How does a nanobody grip a surface where methionines, isoleucines and aromatic rings sit among charges of both signs? It has to cover the greasy parts without leaving a charged group cut off from both water and a partner. That is the problem at this site, formed by loops and helices of a putative zinc ribbon domain-containing protein from Bacteroidota.

Target: MEKFCQSCSMPLDSNEIRGTEKDGSKSNEYCIYCYKDGAFTSPNMSMKQMETIVKMQMEKRHIPANIITMAVEALPNLKRWKKNAL

Starting nanobody: DVQLVESGGGLVQAGGSLRLSCAASGFTVSDYNMYWGRQAPGKGREWVSGILPIGGTTAYASSVKGRFTISRDNAKNTLYLQMNNLKPEDTALYYCARIDVGPSDGGREYWGQGTQVTVSS

Structure prediction before any mutation:
């Protein structure tokens, strides 16, 4: 089981934060904000759009810009976004 | 239950040093984005430093860069802020935080009560 959502990096540290498969079981790879009923909640979202959204959520909390940059630069290494290279 | 307890604050003369501690319980510090922030009297909160879980990458506000160092000790499950060359403008309530951010407003924020740092001239 992954420690972080492979779409957005949210920690997967409880059953409540884990996404769901079509049969209702909990995802081992994705959080509830990204993955429900066996599908991504925003299946056509690009990696760049996810970076923008995560950046906006971090900015709302006044997180320093250099921290935000480092966090969003980790997104391309997540499983959801690596599959686009196939 | 997630708890964050800061300690190590106090009164110090300008140019001095302090080391703040943030003892965490209910989660493993090295698995989360962890931060130090501060709030001076009559001002809004300001983030001072952060540390990422993977790689241990750190960042600092420009006002403290080169003077403050964030670190963690995984064996003690504790976050630290080493503060050197302290200035009167560093006077504030210092708090640690865990902030989990995703693509929605459903992010999670956990805060300590804070420890007071007072820097006299």
């Amino acid at each position: 089981m992954e420690k972080f959502c492979q779409s957005c990096s949210m920690p997967l540290d409880s059953n409540e934060i884990r996404g769901t498969e079509k049969d209702g079981s909990k995802s081992n790879e994705y959080c509830i904000y990204c993955y429900k009923d066996g599908a991504f909640t925003s299946p056509n979202m690009s990696m760049k759009q996810m970076e923008t959204i995560v950046k906006m959520q971090m900015e709302k909390r006044h997180i320093p810009a250099n921290i935000i940059t480092m966090a969003v630069e980790a997104l391309p290494n997540l499983k959801r976004w690596k599959k686009n290279a196939l | 239950d997630v708890q964050l307890v800061e300690s190590g604050g106090g009164l110090v003369q300008a140019g001095g040093s302090l080391r703040l501690s943030c003892a965490a319980s209910g989660f493993t510090v090295s698995d989360y984005n962890m931060y130090w922030g501060r709030q001076a009297p009559g001002k809004g909160r300001e983030w001072v430093s952060g540390i990422l879980p993977i790689g241990g990458t750190t960042a600092y506000a420009s006002s403290v860069k080169g003077r403050f160092t964030i670190s963690r000790d995984n064996a003690k499950n504790t976050l630290y802020l080493q503060m050197n060359n302290l200035k009167p403008e560093d006077t504030a309530l210092y708090y640690c935080a865990r902030i989990d951010v995703g693509p929605s407003d459903g992010g999670r924020e956990y805060w300590g009560q804070g420890t007071q740092v007072t820097v006299s001239s």

All structures and binding changes here are computed by a model that judges predicted interfaces, and none is measured. Each variant is built on the best design so far, called the reference, which at first is the starting nanobody. Edited residues always belong to the binder.

D100→G removes a CDR3 side chain that rests on target M10 and P11, close to the like charge of target D13. As far as predicted binding goes, the edit is strongly detrimental. The model can no longer place the binder reliably. Lost packing and a floppier loop probably outweigh any relief from repulsion.

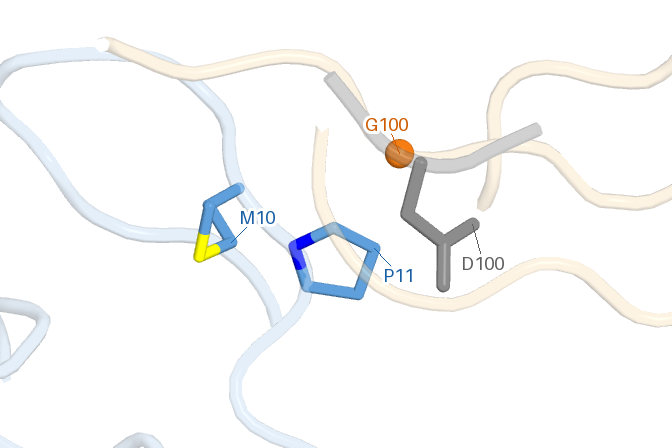
D100→G beside target M10 and P11, with the old side chain in gray, the new residue in orange and target residues in blue. Throughout, dashed lines are the polar contacts of just the one model drawn; a bond that most other predictions lack is treated as absent in the text.

T57→S + S104→P + R108→D changes a CDR2 contact with target M70, a CDR3 contact with target Y33 and a CDR3 salt bridge to target D13. The model's verdict is severely detrimental, and no dependable complex emerges. Facing an aspartate with another aspartate is a plausible cause, though the edits cannot be separated here.

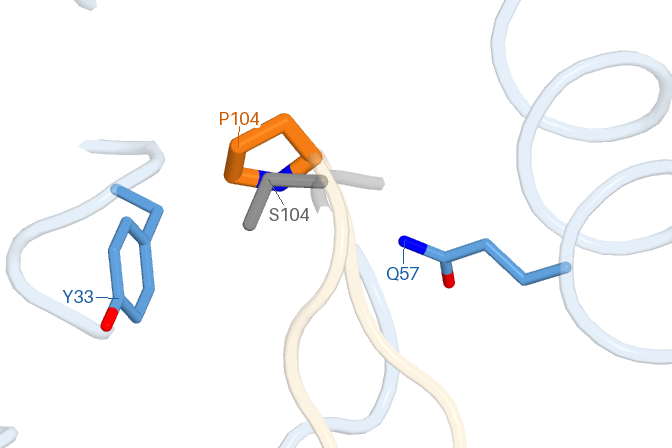
S104→P with target Y33 and Q57.

E109→Q neutralizes a CDR3 glutamate that lies against target R61 and forms a salt bridge with it. The computed call: worse. Glutamine only grazes the arginine. Since the two binder side chains are nearly the same size, the charge is probably what matters.

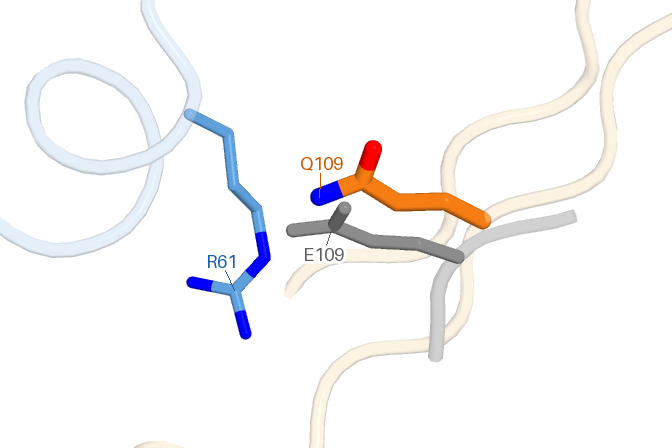
E109→Q next to target R61.

S104→W puts a large ring where the CDR3 serine touches target Y33. Per the model, this probably leaves affinity about the same, so the reference stays. Tryptophan meets the same tyrosine, while binder D105 loses its hydrogen bond to target Q57. There seems to be room for bulk, but no net reward.

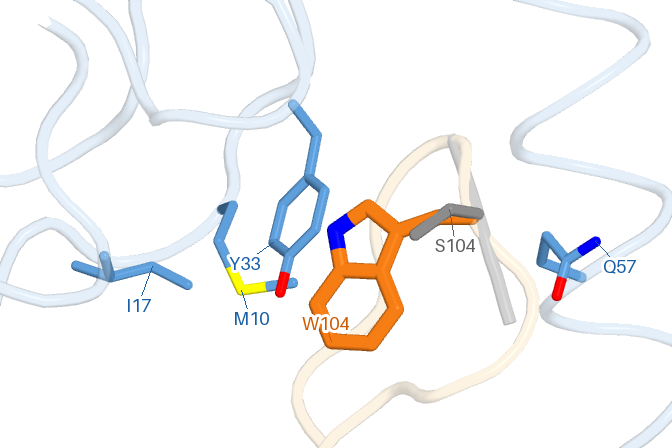
S104→W among target M10, I17, Y33 and Q57.

P103→V replaces a CDR3 proline nestled against target C8, Y33 and M50. The variant's predicted affinity decreases. Valine keeps those partners and adds target I53, but contacts with target Q57 shift: binder V101 leaves it, and binder D105 trades its hydrogen bond for one through the backbone. Proline may be holding the loop in a useful shape.

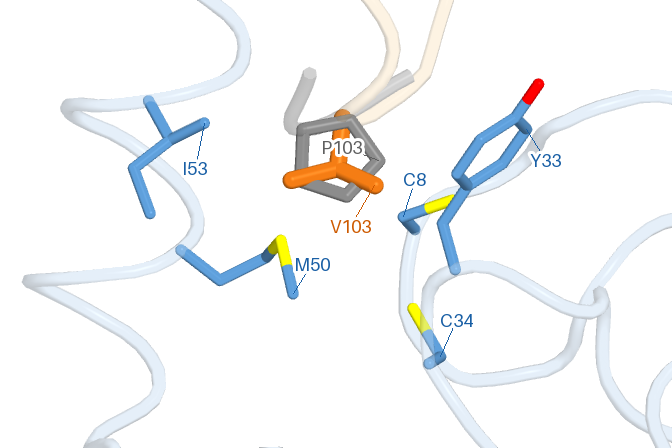
P103→V with target C8, Y33, M50 and I53.

D31→W + L52→M + D100→F alters all three loops, where the old residues form a salt bridge with target K3, cover target M70 and A71, and touch target M10 and P11, respectively. For modelled binding, the combination is very harmful, and the binder's position becomes uncertain. More hydrophobic surface is apparently not enough, although no single edit can be blamed.

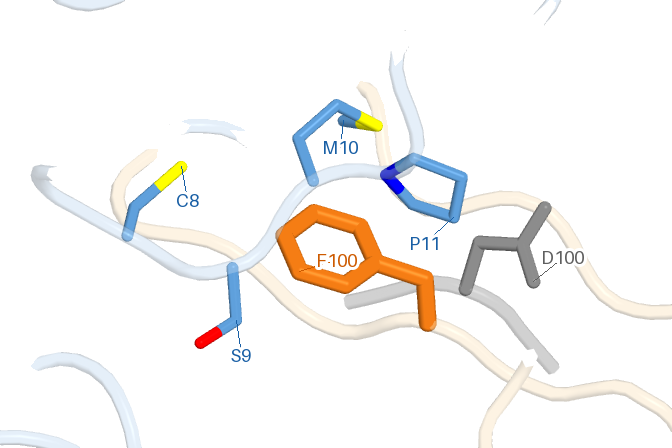
D100→F beside target C8, S9, M10 and P11.

Y35→L shrinks a CDR1 residue that leans on target I63 and I67. On scoring, the predicted verdict is detrimental. The model finds no convincing arrangement for the pair. Leucine is hydrophobic too, but may lack the reach and flat face of the ring.

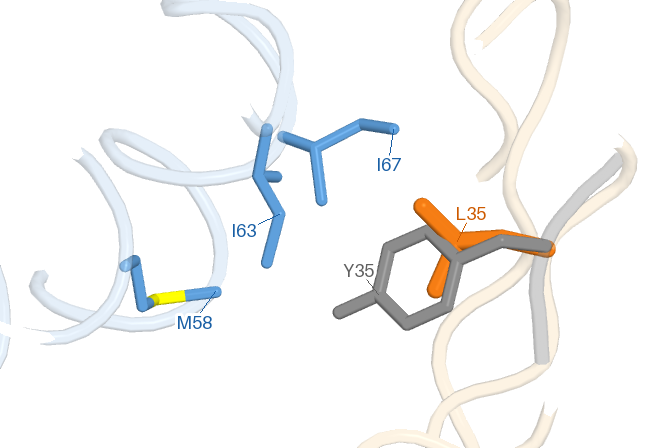
Y35→L near target M58, I63 and I67.

Y32→R + L52→I + E109→T replaces a CDR1 tyrosine that touches target P11 and hydrogen-bonds to target D13, the leucine over target M70 and A71, and the partner of target R61. The model's call: far worse, with no trustworthy binding geometry. Removing the charge of binder E109 is already unfavorable alone, so it likely contributes.

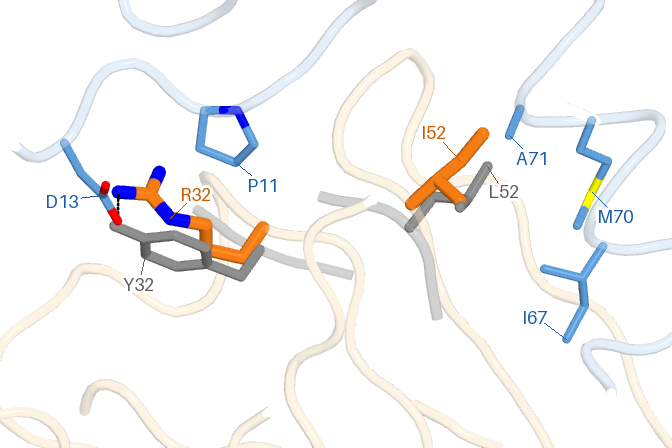
Y32→R + L52→I with target P11, D13, I67, M70 and A71.

G50→W + D100→Y + G102→L enlarges the aspartate on target M10 and P11, plus two glycines. The CDR2 glycine brushes target I67, and the CDR3 one skims target C8, M10, V54 and Q57. According to the model, this probably lowers affinity sharply. No reliable complex forms, perhaps because there is too little room for so much added bulk.

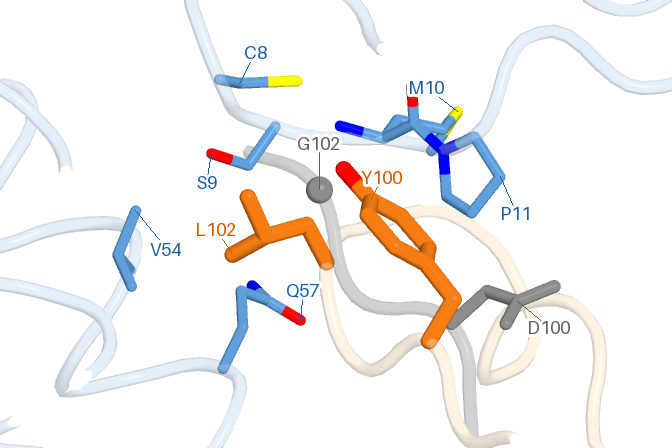
D100→Y + G102→L amid target C8, M10, P11, V54 and Q57.

R108→P changes only the CDR3 arginine that pairs with target D13. Expected affinity falls steeply, and the binder has no well-defined placement. Both replacements tried so far remove the positive charge, which points to the salt bridge, though proline could also distort the loop.

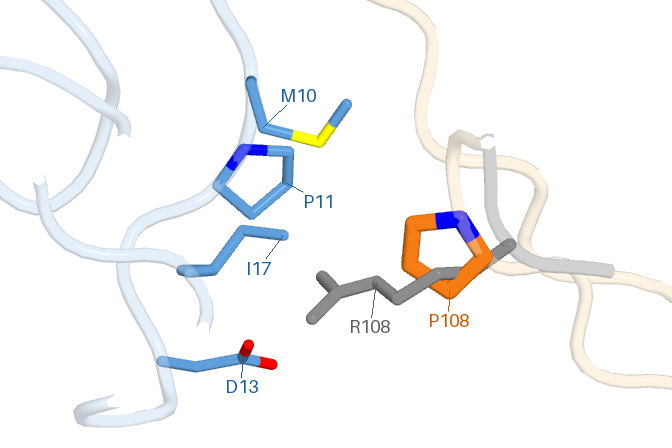
R108→P near target M10, P11, D13 and I17.

D100→V offers target M10 and P11 a small hydrophobic neighbor in place of aspartate. In terms of predicted binding, it is highly detrimental, and again the model cannot settle on a complex. With glycine and valine each failing alone, aspartate seems to do something specific, possibly organizing CDR3. Its target contacts do not explain this.

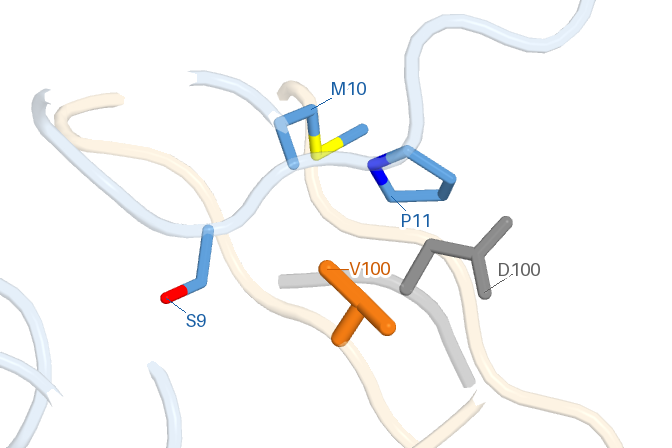
D100→V beside target S9, M10 and P11.

T57→S + V101→I + G106→L trims the threonine on target M70, extends the CDR3 valine on target Q57 and M58, and adds a side chain where the CDR3 backbone hydrogen-bonds to target Y33. The computed verdict is detrimental. Yet those contacts survive, isoleucine reaches target R61, and leucine lies against the tyrosine. The contacts give no clear reason for the loss.

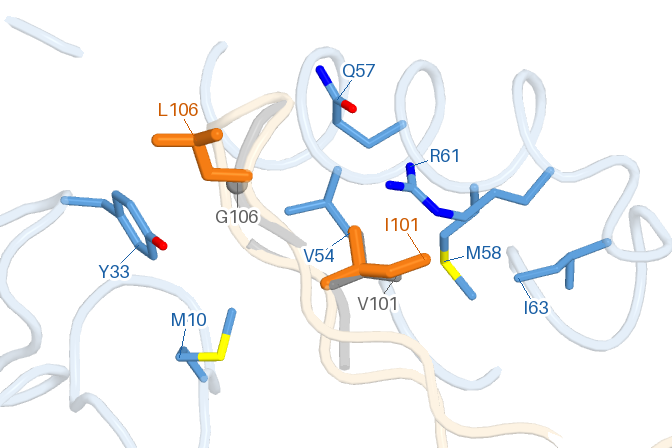
V101→I + G106→L with target M10, Y33, Q57, M58 and R61.

G107→D adds an acid at a CDR3 glycine in faint contact with target M10 and R61. The predicted call: worse. Aspartate does form a salt bridge with that arginine. It may compete with binder E109 for the same partner, or the loop may need glycine's backbone freedom.

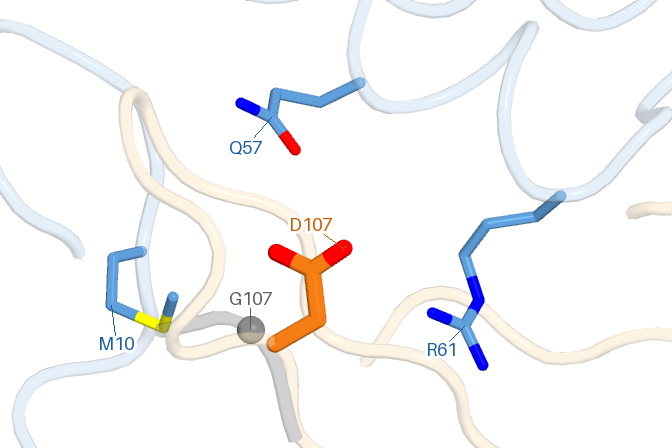
G107→D near target M10, Q57 and R61.

P53→R replaces the CDR2 proline that sits against target F4. Per the model, this probably boosts affinity, and the variant becomes the reference. Arginine keeps the ring contact and adds a hydrogen bond to target S9, plausibly because it combines a long nonpolar stem with a polar tip. Elsewhere, binder L52 gains target I67, while binder D31 loses packing against target K3 and binder Y60 loses its backbone hydrogen bond to target N66.

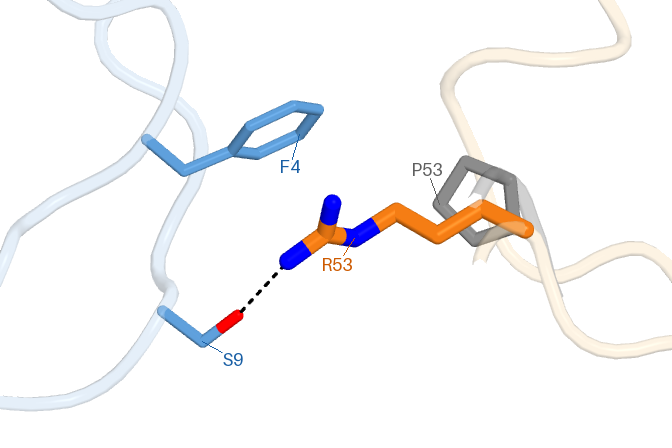
P53→R with target F4 and S9.

P103→Y + S104→T + R108→Y changes two CDR3 residues on target Y33 and the arginine paired with target D13. The variant's modelled affinity decreases. Binder Y103 spreads onto target C34, M45 and I53 and hydrogen-bonds to target S42, and the threonine stays on target Y33. However, binder Y108 finds no lasting partner, and hydrogen bonds to target Q57 and Y33 disappear. The extra packing probably cannot repay the lost polar contacts.

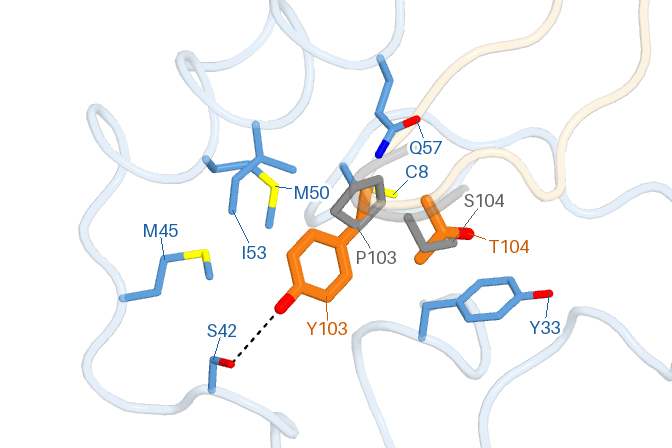
P103→Y + S104→T among target C8, Y33, S42, M45, M50 and I53.

L52→S + S104→P + G106→L replaces the CDR2 leucine on target I67, M70 and A71, along with the CDR3 serine and glycine that meet target Y33. As far as predicted binding goes, the set is beneficial, and all three edits join the reference.

Serine retains target M70 and hydrogen-bonds to target E73, as binder T57 now does too. Proline contacts target Y33 and Q57, and leucine covers target M10, C31 and Y33, though without the old backbone hydrogen bond. Some packing on target I63 and M50 also goes, as does the hydrogen bond from binder D105 to target Q57. Polar partners for the glutamate and a snugger CDR3 could both help, but no edit is isolated. Both CDR3 edits also appear in earlier losing variants, so a poor combination need not condemn each member.

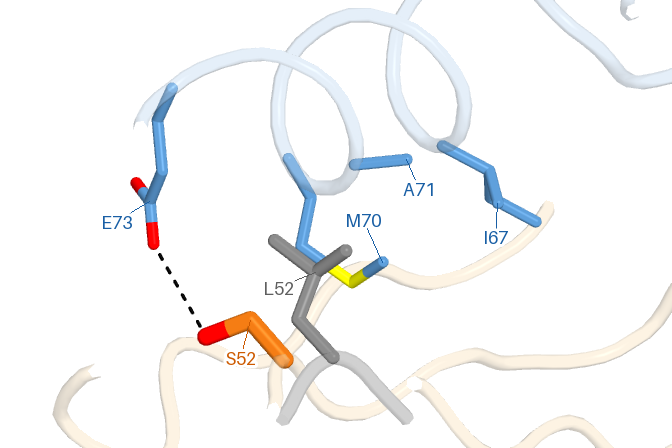
L52→S beside target I67, M70, A71 and E73.

G55→R places a long, positive side chain at a CDR2 position with no consistent target contact. The model's verdict is beneficial, making this the reference. Arginine only just reaches target E73, and binder I54 loses contact with target A74. Attraction to the glutamate at a distance is a reasonable guess, since direct contacts hardly explain the gain.

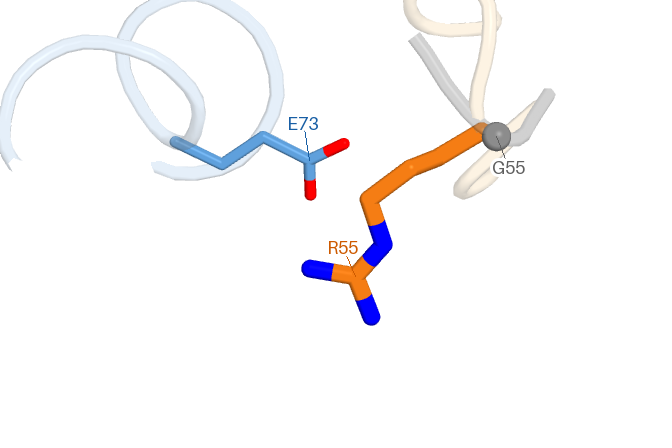
G55→R near target E73.

P104→N exchanges the CDR3 proline, now against target Y33, I53 and Q57, for a polar residue. The computed call: no real difference, so proline stays. Asparagine touches only the tyrosine, binder L106 leaves target M10 and C31, and binder P103 trades target Y33 for M50. As with tryptophan, the position appears tolerant.

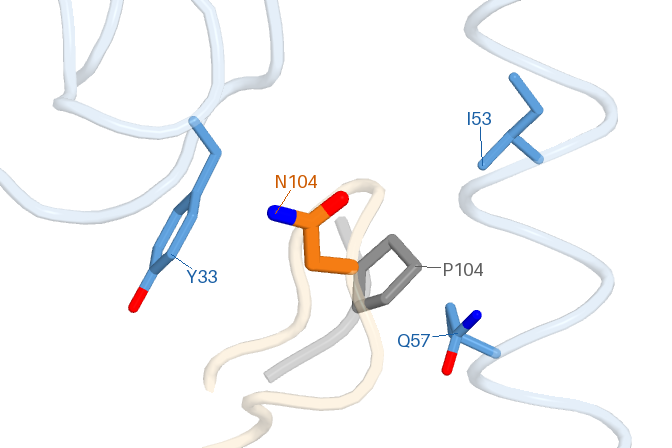
P104→N with target Y33, I53 and Q57.

N33→H + D100→Y + G107→R changes a CDR1 asparagine hydrogen-bonded to the backbone of target A71, the aspartate on target M10 and P11, and the glycine near target R61. The model suggests that this greatly lowers affinity. Histidine and tyrosine keep the old partners, but arginine finds no stable one, and hydrogen bonds from binder W47, R53 and T57 vanish. The damage seems to spread across the interface. Losing binder D100 is a likely contributor, given the single edits there.

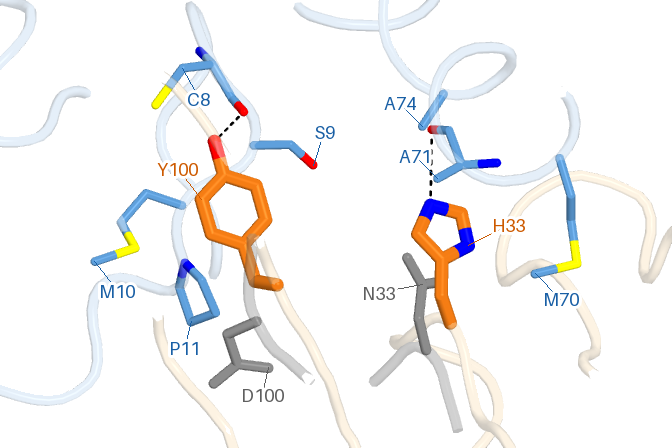
N33→H + D100→Y with target M10, P11, M70, A71 and A74.

The best design overall carries L52→S + P53→R + G55→R + S104→P + G106→L. It is predicted to bind far better than the start, and its interface is modelled with confidence.

Final nanobody: DVQLVESGGGLVQAGGSLRLSCAASGFTVSDYNMYWGRQAPGKGREWVSGISRIRGTTAYASSVKGRFTISRDNAKNTLYLQMNNLKPEDTALYYCARIDVGPPDLGREYWGQGTQVTVSS

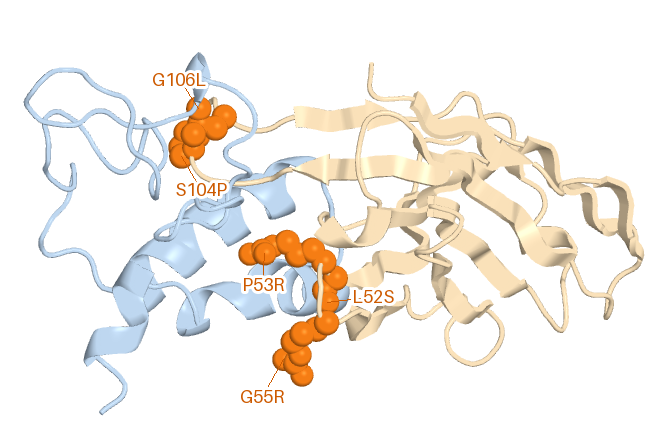
The whole final complex, with the target in pale blue, the binder in pale orange and side chains that differ from the start as orange spheres.

For this target, the predictions favor a CDR3 with matched charges: binder R108, alongside R98, facing target D13, and binder E109 facing target R61. They also favor aspartate at binder position 100 despite the nearby like charge, proline at 103 and glycine at 107. Position 104 is more forgiving, and leucine at 106 covers target M10 and Y33 within the favored combination. Aromatic binder Y35 and the unedited framework W47 cover the patch around target I63, P64 and I67.

In CDR2, the predictions favor an arginine at 53 that spans target F4 and S9, with small hydroxyl side chains at 52 and 57 and an arginine at 55 near target E73. They argue against removing the CDR3 salt bridges, replacing binder D100, shrinking binder Y35 to leucine, or adding bulk merely to make more contacts.